Interviewer: A phenylalanine on a strand sits among the hydrophobic residues of this site on the Staphylococcus competence protein ComK. The binder is a nanobody, numbered sequentially along its chain.

Target: MTPIAKLLYFKSVIGPENLTISQFTTHQFTYPSTINNTLHYFLETHQKSYTLQIKQARQILKIRKFVPIYVKKDIILFPLKTQRAPIQYYINAHMITGLKSQGPQTIIFFENGFHITN

Starting nanobody: QVQLQESGGGLVQAGGSLRLSCAASGTGFIIIRTGWYRQAPGKEREFVAAILIGDIKRYADSVKGRFTISRDNAKNTVYLQMNSLKPEDTAVYYCAVLVWYAGSGSFSLYWGQGTQVTVSS

A model of the two together, with the target as the first chain:
Amino acid sequence: MTPIAKLLYFKSVIGPENLTISQFTTHQFTYPSTINNTLHYFLETHQKSYTLQIKQARQILKIRKFVPIYVKKDIILFPLKTQRAPIQYYINAHMITGLKSQGPQTIIFFENGFHITN
Amino acid sequence: QVQLQESGGGLVQAGGSLRLSCAASGTGFIIIRTGWYRQAPGKEREFVAAILIGDIKRYADSVKGRFTISRDNAKNTVYLQMNSLKPEDTAVYYCAVLVWYAGSGSFSLYWGQGTQVTVSS
């Protein structure tokens, strides 16, 4: 039986090239682009418009900054603020199971046992 | 800041029912996930059920078919309907609310105080 791949997050990779990692439960894929451009492309592959999803989320949620992106029922991407850069992560909220504070950092836990530290 | 009010625990005979409530108060956040966990004496806290943004529901195998999680968005309250209760369901039940703050772009997790559920044979 083949495990079903579920999206956990997008991560911007800091370096000489603009790279974005999409992390799944079973694998990761690297995009040769910024996180914003990668999200535009990702939404297009789901027959969605990035601009429209942002506009709708702002209207429904009445927020202006750190706007979540609805892709589909089990993929809703939340931007995570970092200390040094524009948004480095977009987290699929449906995969989060818990949090733990560790000094100034927060550990985010996912359904498959993976975690990230921010 | 989020404040949680849990209610609905108590003593019930085996085969009976209880409904737990977890009400969240405050503003400036989006509720991502509300989960129920339980802890019996001498045991680790275990997952029971959760309702996620988009009304996706999750259940532990031990409670499927007996427990139903639901949400009243107008009251910002999540309910756990517990039917066909067994003595092994006896535990302190905790709600845990995962929120996201748009103003800070961050997640936070809040735990209730716990409510005792006792199922007698």

Where do they meet?

Designer: That phenylalanine, ComK's F78, touches the nanobody's I32 in CDR1 and its W100 and F107 in CDR3, while CDR2 gathers around target H94. All structures and binding effects here are computed, not measured.

Interviewer: S104 in CDR3 grazes target F66 and K81. What does S104R do?

Designer: Predicted binding is about the same, so serine stays. Arginine also just skims those residues.

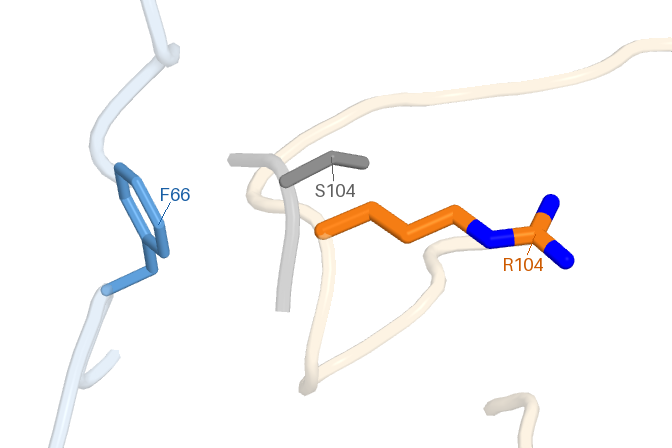
S104R beside target F66, with the old side chain gray, the new one orange and target residues blue. In every panel, a dashed line is a polar contact in that particular model; some don't hold up in repeat predictions, and the text doesn't count them.

Interviewer: And L109E, where the CDR3 leucine rests on target L99?

Designer: A predicted gain makes this the best design so far. Glutamate keeps that packing and adds a hydrogen bond to L99's backbone, the likely benefit. Elsewhere, binder R58 gains a hydrogen bond to target H94 as binder I53 loses one.

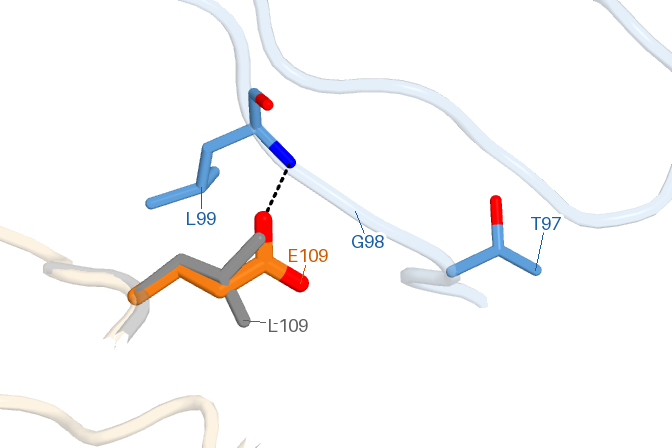
L109E with target T97, G98 and L99.

Interviewer: What about I32R, A102L and F107E together? On the target, I32 touches F78 and A93, A102 touches I63, and F107 lies among F78, L80, I91, I96, L99 and I108.

Designer: The predicted loss is large, and the mutant has no reliable placement. Burying charges on hydrophobic surfaces is probably costly, though no single mutation can be blamed.

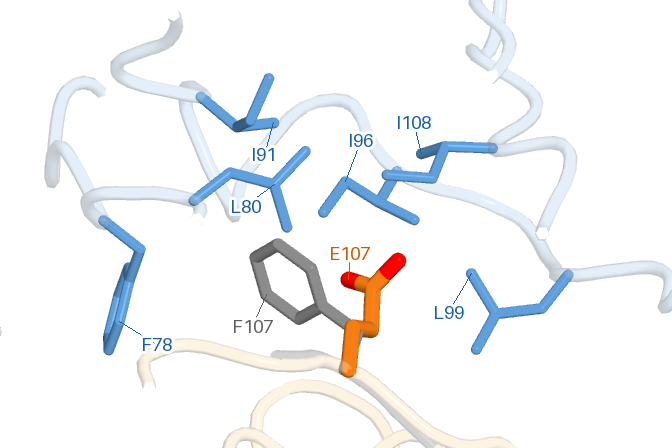
F107E, overlaid on the earlier design's pose, among target F78, L80, I91, I96, L99 and I108.

Interviewer: Take L52T, I56Q and E109F. In CDR2, L52 meets target H94 and I56 meets target K73, D74 and H94, while E109 bonds to target L99.

Designer: They bring a large predicted loss. T52 and Q56 touch only H94. F109 covers target G98 and L99 without the hydrogen bond, and binder W100 loses its bond to target P79. These missing contacts may outweigh a new salt bridge from binder R33 to target E111.

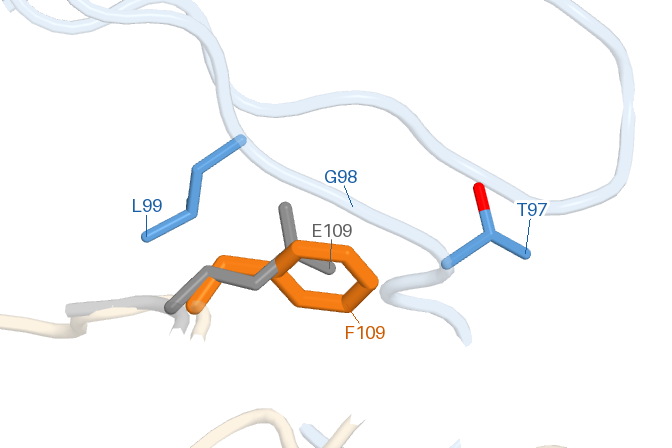
E109F with target T97, G98 and L99.

Interviewer: How does I32W fare, at the contact with target F78 and A93?

Designer: It gives a large predicted loss, with no dependable pose. Tryptophan is probably too bulky for that space.

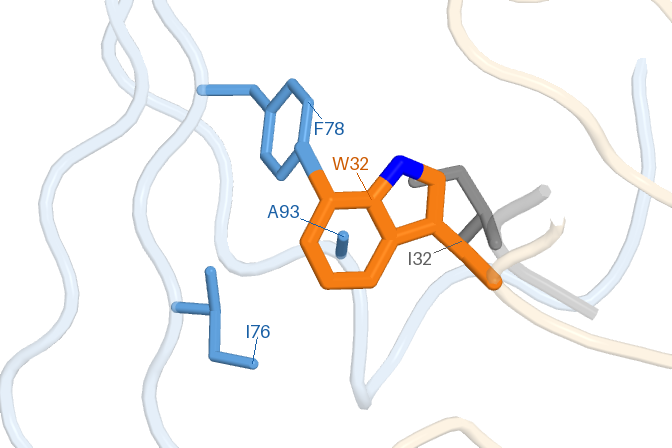
I32W with target I76, F78 and A93.

Interviewer: W100 lies against target F66, P68, F78 and P79, bonding to P79's backbone. What happens with W100Y?

Designer: The result is a predicted gain, and Y100 joins E109 in the best design so far. Tyrosine packs against just F78 and P79 but hydrogen-bonds to the backbones of both F66 and P79. Its hydroxyl can both donate and accept, which may suit this spot.

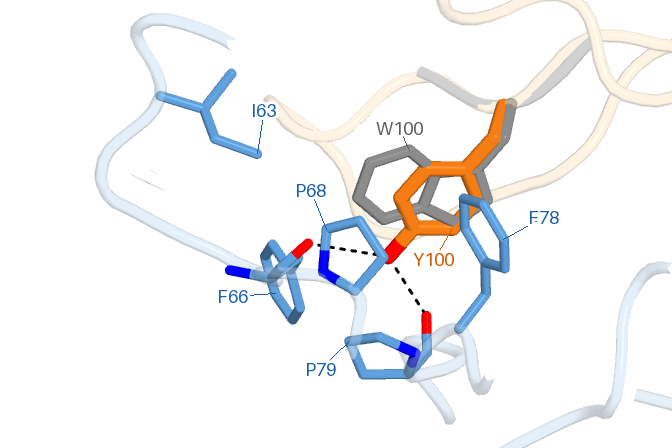
W100Y with target I63, F66, P68, F78 and P79.

Interviewer: Consider I30Y, R58K and G105R. I30 in CDR1 touches target L61 and F78, R58 pairs with target E111, and G105 in CDR3 bonds backbone to backbone with target K81.

Designer: That is a predicted loss. K58 keeps the salt bridge and R105 adds bonds to the backbones of target K65 and F66. However, Y30 leaves F78, binder Y100 loses its F66 bond, and binder A102 leaves target I63. The new contacts may displace more useful ones.

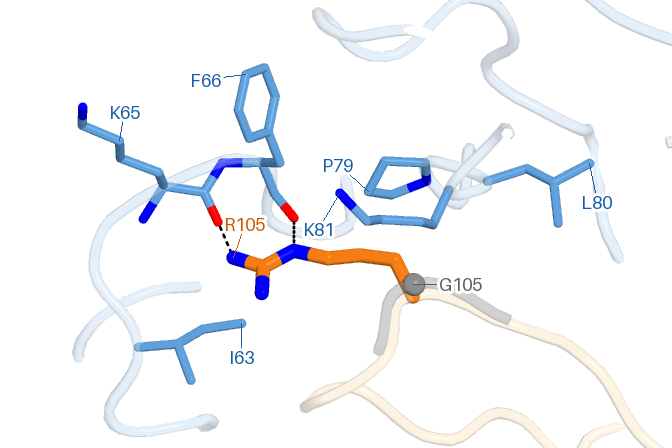
G105R with target I63, K65, F66, P79, L80 and K81.

Interviewer: What of A102P, where alanine leans on target I63?

Designer: The prediction hardly moves, so alanine is retained. Proline makes the same contact.

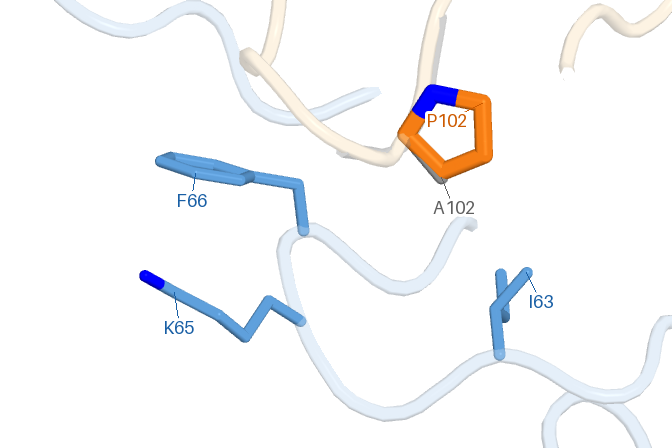
A102P with target I63, K65 and F66.

Interviewer: And I32V, against target F78 and A93?

Designer: It is a predicted tie, and isoleucine stays. Valine reaches both residues, suggesting that a compact hydrophobic side chain suffices.

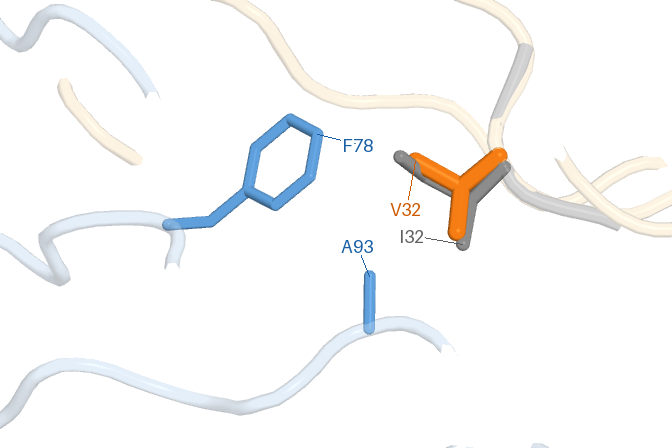
I32V with target F78 and A93.

Interviewer: Another mutant combines I30T, G103N and G105P. I30 contacts target L61 and F78, G103 brushes target F66, and G105 bonds to target K81.

Designer: A loss is predicted. T30 only grazes L61, and N103 finds no lasting partner. P105 touches target F66, L80 and K81 but loses the backbone bond, perhaps because proline lacks an amide hydrogen and restricts the loop. That or the reduced packing at position 30 could be responsible.

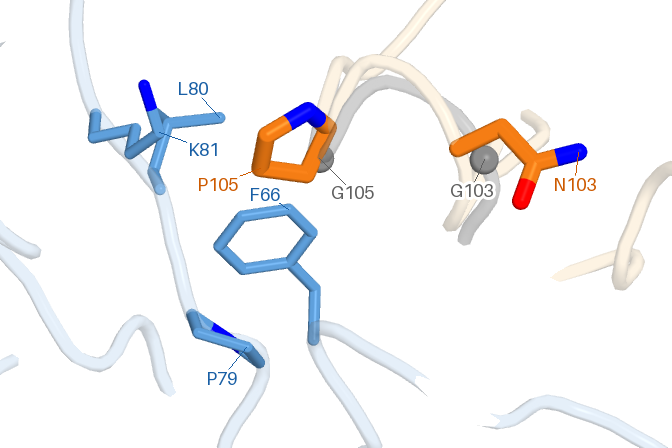
G105P and G103N with target F66, P79, L80 and K81.

Interviewer: I31 in CDR1 has no stable contact with ComK. Does I31T matter?

Designer: Predicted binding is essentially unchanged, and I31 remains. Threonine finds no steady partner either.

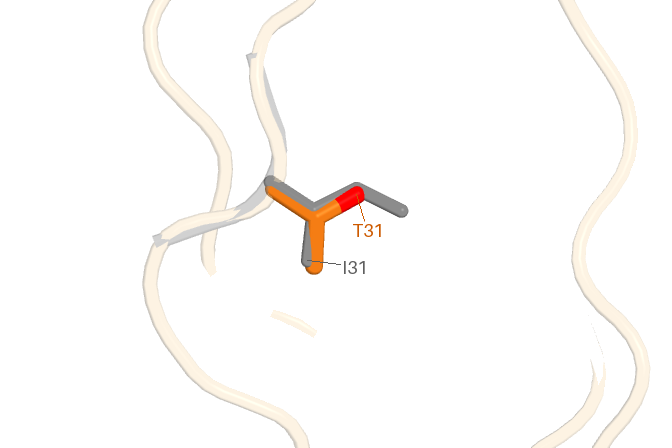
I31T, with no target residue near enough to draw.

Interviewer: How about A102P, G105L and E109Q, at the contacts with target I63, K81 and L99 respectively?

Designer: They come out level in the prediction and are not adopted. P102 keeps its packing, and L105 and Q109 preserve the bonds to the target backbone, though binder Y100 loses its bond to target F66. Position 109 may need hydrogen bonding more than charge.

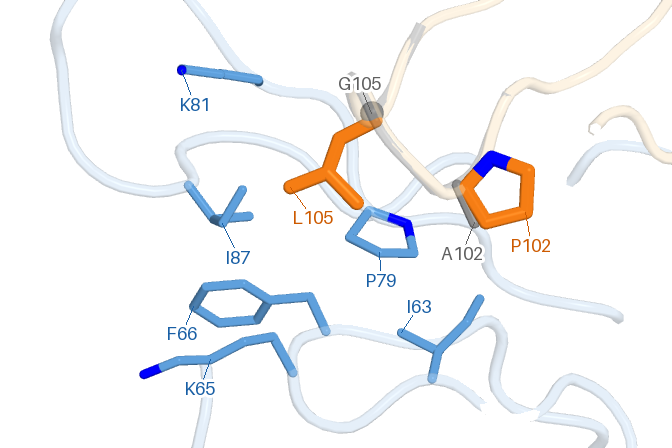
G105L and A102P with target I63, K65, F66, P79, K81 and I87.

Interviewer: And S104M, where serine lightly touches target F66 and K81?

Designer: No real change is predicted, so serine stays. Like arginine, methionine remains at the fringe.

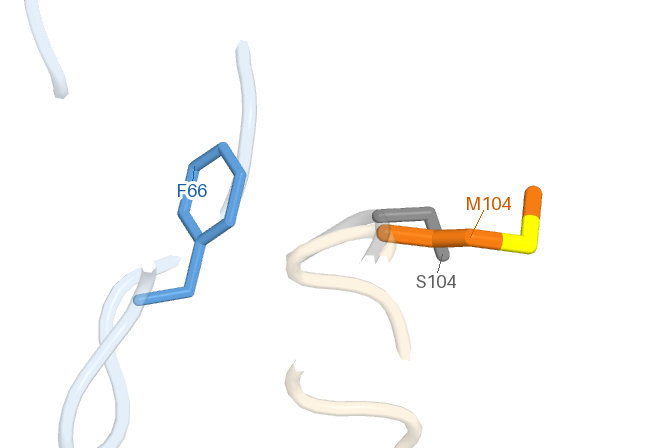
S104M beside target F66.

Interviewer: F107 sits among target F78, L80, I91, I96, L99 and I108. What does F107K do?

Designer: It causes a large predicted loss and leaves the pose uncertain. Both charged replacements tried here appear in such mutants, which suggests this pocket needs a hydrophobic occupant.

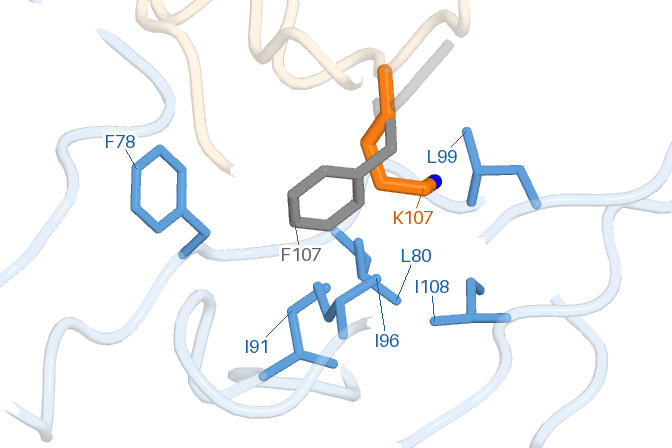
F107K among target F78, L80, I91, I96, L99 and I108.

Interviewer: What about I56M, where isoleucine meets target K73, D74 and H94?

Designer: It is neutral in the prediction and is not kept. Methionine covers the same residues.

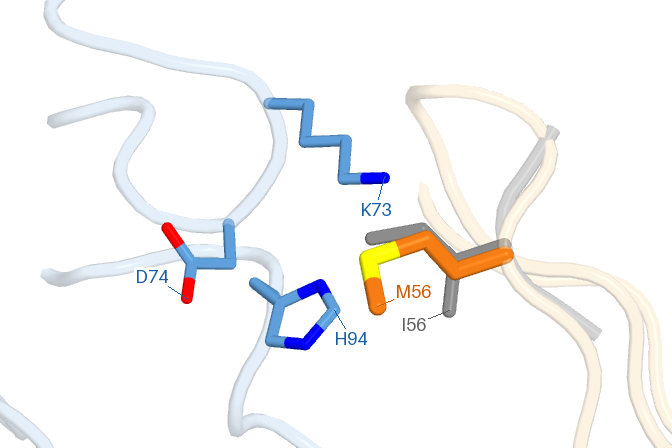
I56M with target K73, D74 and H94.

Interviewer: Now I53G, Y100F and G105V. I53 in CDR2 rests on target I76 and F78, Y100 bonds to target F66 and P79, and G105 to target K81.

Designer: Together they produce a large predicted loss. G53 loses contact, F100 keeps its packing but lacks the bonding hydroxyl, and V105 trades the backbone bond for packing. Any of these could contribute.

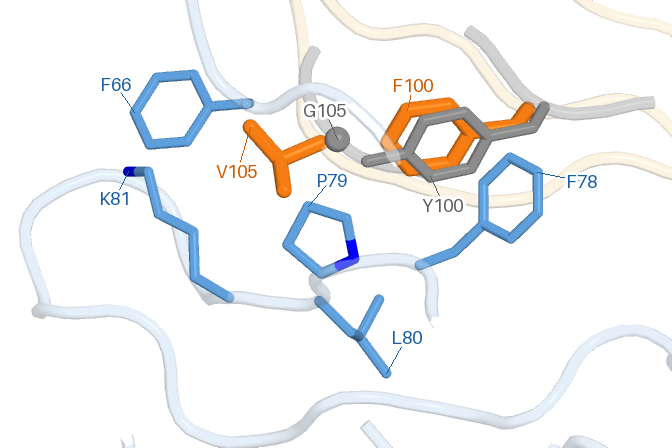
G105V and Y100F with target F66, F78, P79, L80 and K81.

Interviewer: R33 in CDR1 lies against target T97. How does R33S fare?

Designer: It shows a predicted loss. Serine makes no steady contact, binder L98 leaves target G98, and binder E109 loses its bond to target L99. The long arginine may help hold this stretch together.

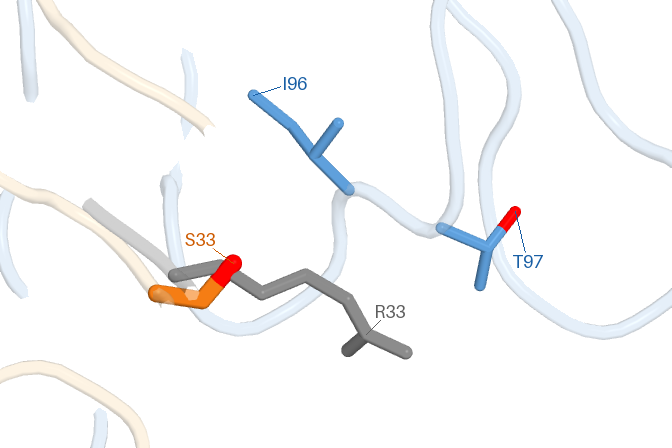
R33S with target I96 and T97.

Interviewer: And R33L, Y100W and G105A? R33 touches target T97, Y100 bonds to target F66 and P79, and G105 to target K81.

Designer: The prediction is a large loss. Restoring tryptophan reverses an earlier gain, but without a trustworthy pose, contacts cannot explain the size of the drop.

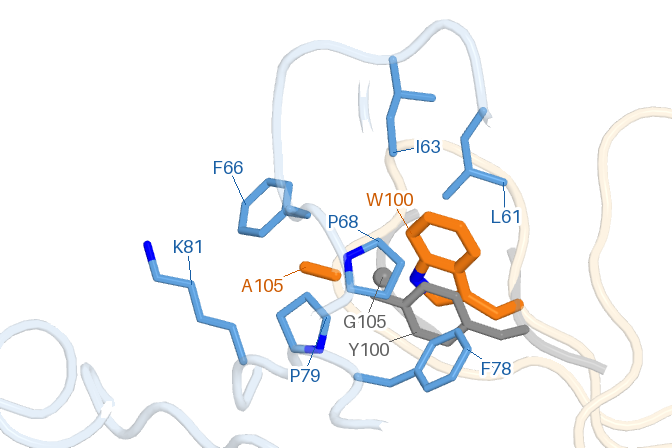
Y100W and G105A with target L61, I63, F66, P68, F78, P79 and K81.

Interviewer: What about G54T, I56A and A102P? G54 in CDR2 has no steady partner, I56 touches target K73, D74 and H94, and A102 touches target I63.

Designer: This mutant brings a predicted gain, and all three mutations are kept. T54 nestles against target K73, I76 and H94 and hydrogen-bonds to H94, which A56 only brushes. P102 still meets I63, and binder R33 gains a bond to target T97's backbone. Since A102P alone is neutral, the CDR2 pair is the likelier source, though neither mutation is isolated.

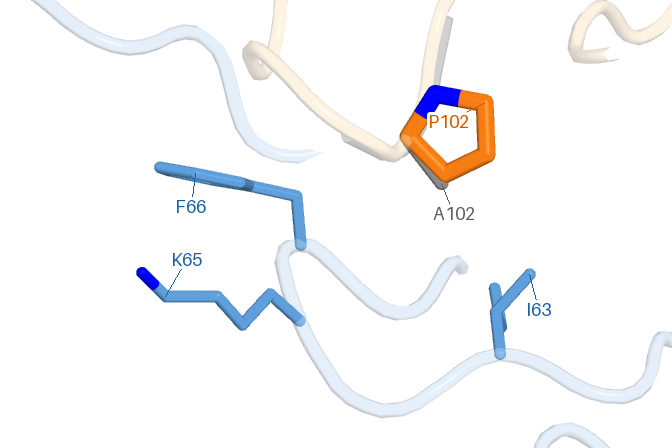
A102P with target I63, K65 and F66.

Interviewer: Which design is best overall?

Designer: The one carrying G54T, I56A, W100Y, A102P and L109E. It shows a large predicted gain over the start, with a confidently modelled interface.

Final nanobody: QVQLQESGGGLVQAGGSLRLSCAASGTGFIIIRTGWYRQAPGKEREFVAAILITDAKRYADSVKGRFTISRDNAKNTVYLQMNSLKPEDTAVYYCAVLVYYPGSGSFSEYWGQGTQVTVSS

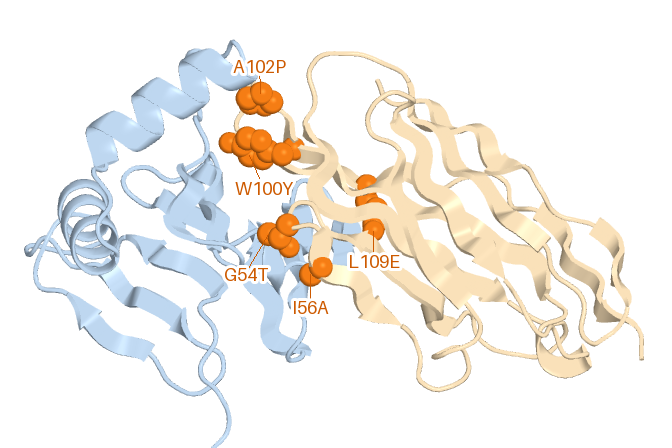
The final complex, with ComK pale blue, the nanobody pale orange and side chains that differ from the start as orange spheres.

Interviewer: So what does ComK want from a binder?

Designer: The predictions favor hydrophobic packing around target F78, with the binder's F107 in the pocket and a compact isoleucine or valine at 32. Around that core they favor hydrogen bonds to the target backbone, from tyrosine at 100, glutamate or perhaps glutamine at 109, and the main chain at 105. Arginine at 33 suits target T97, and threonine at 54 with alanine at 56 suits the surface around target H94.

Binder positions 31 and 104 tolerate the changes tried. The predictions argue against charge at 107, bulk at 32 and shortening 33 to serine. Less certainly, since these mutations come in groups, they also discourage giving up the packing at 30 and 53 or the backbone bond at 105.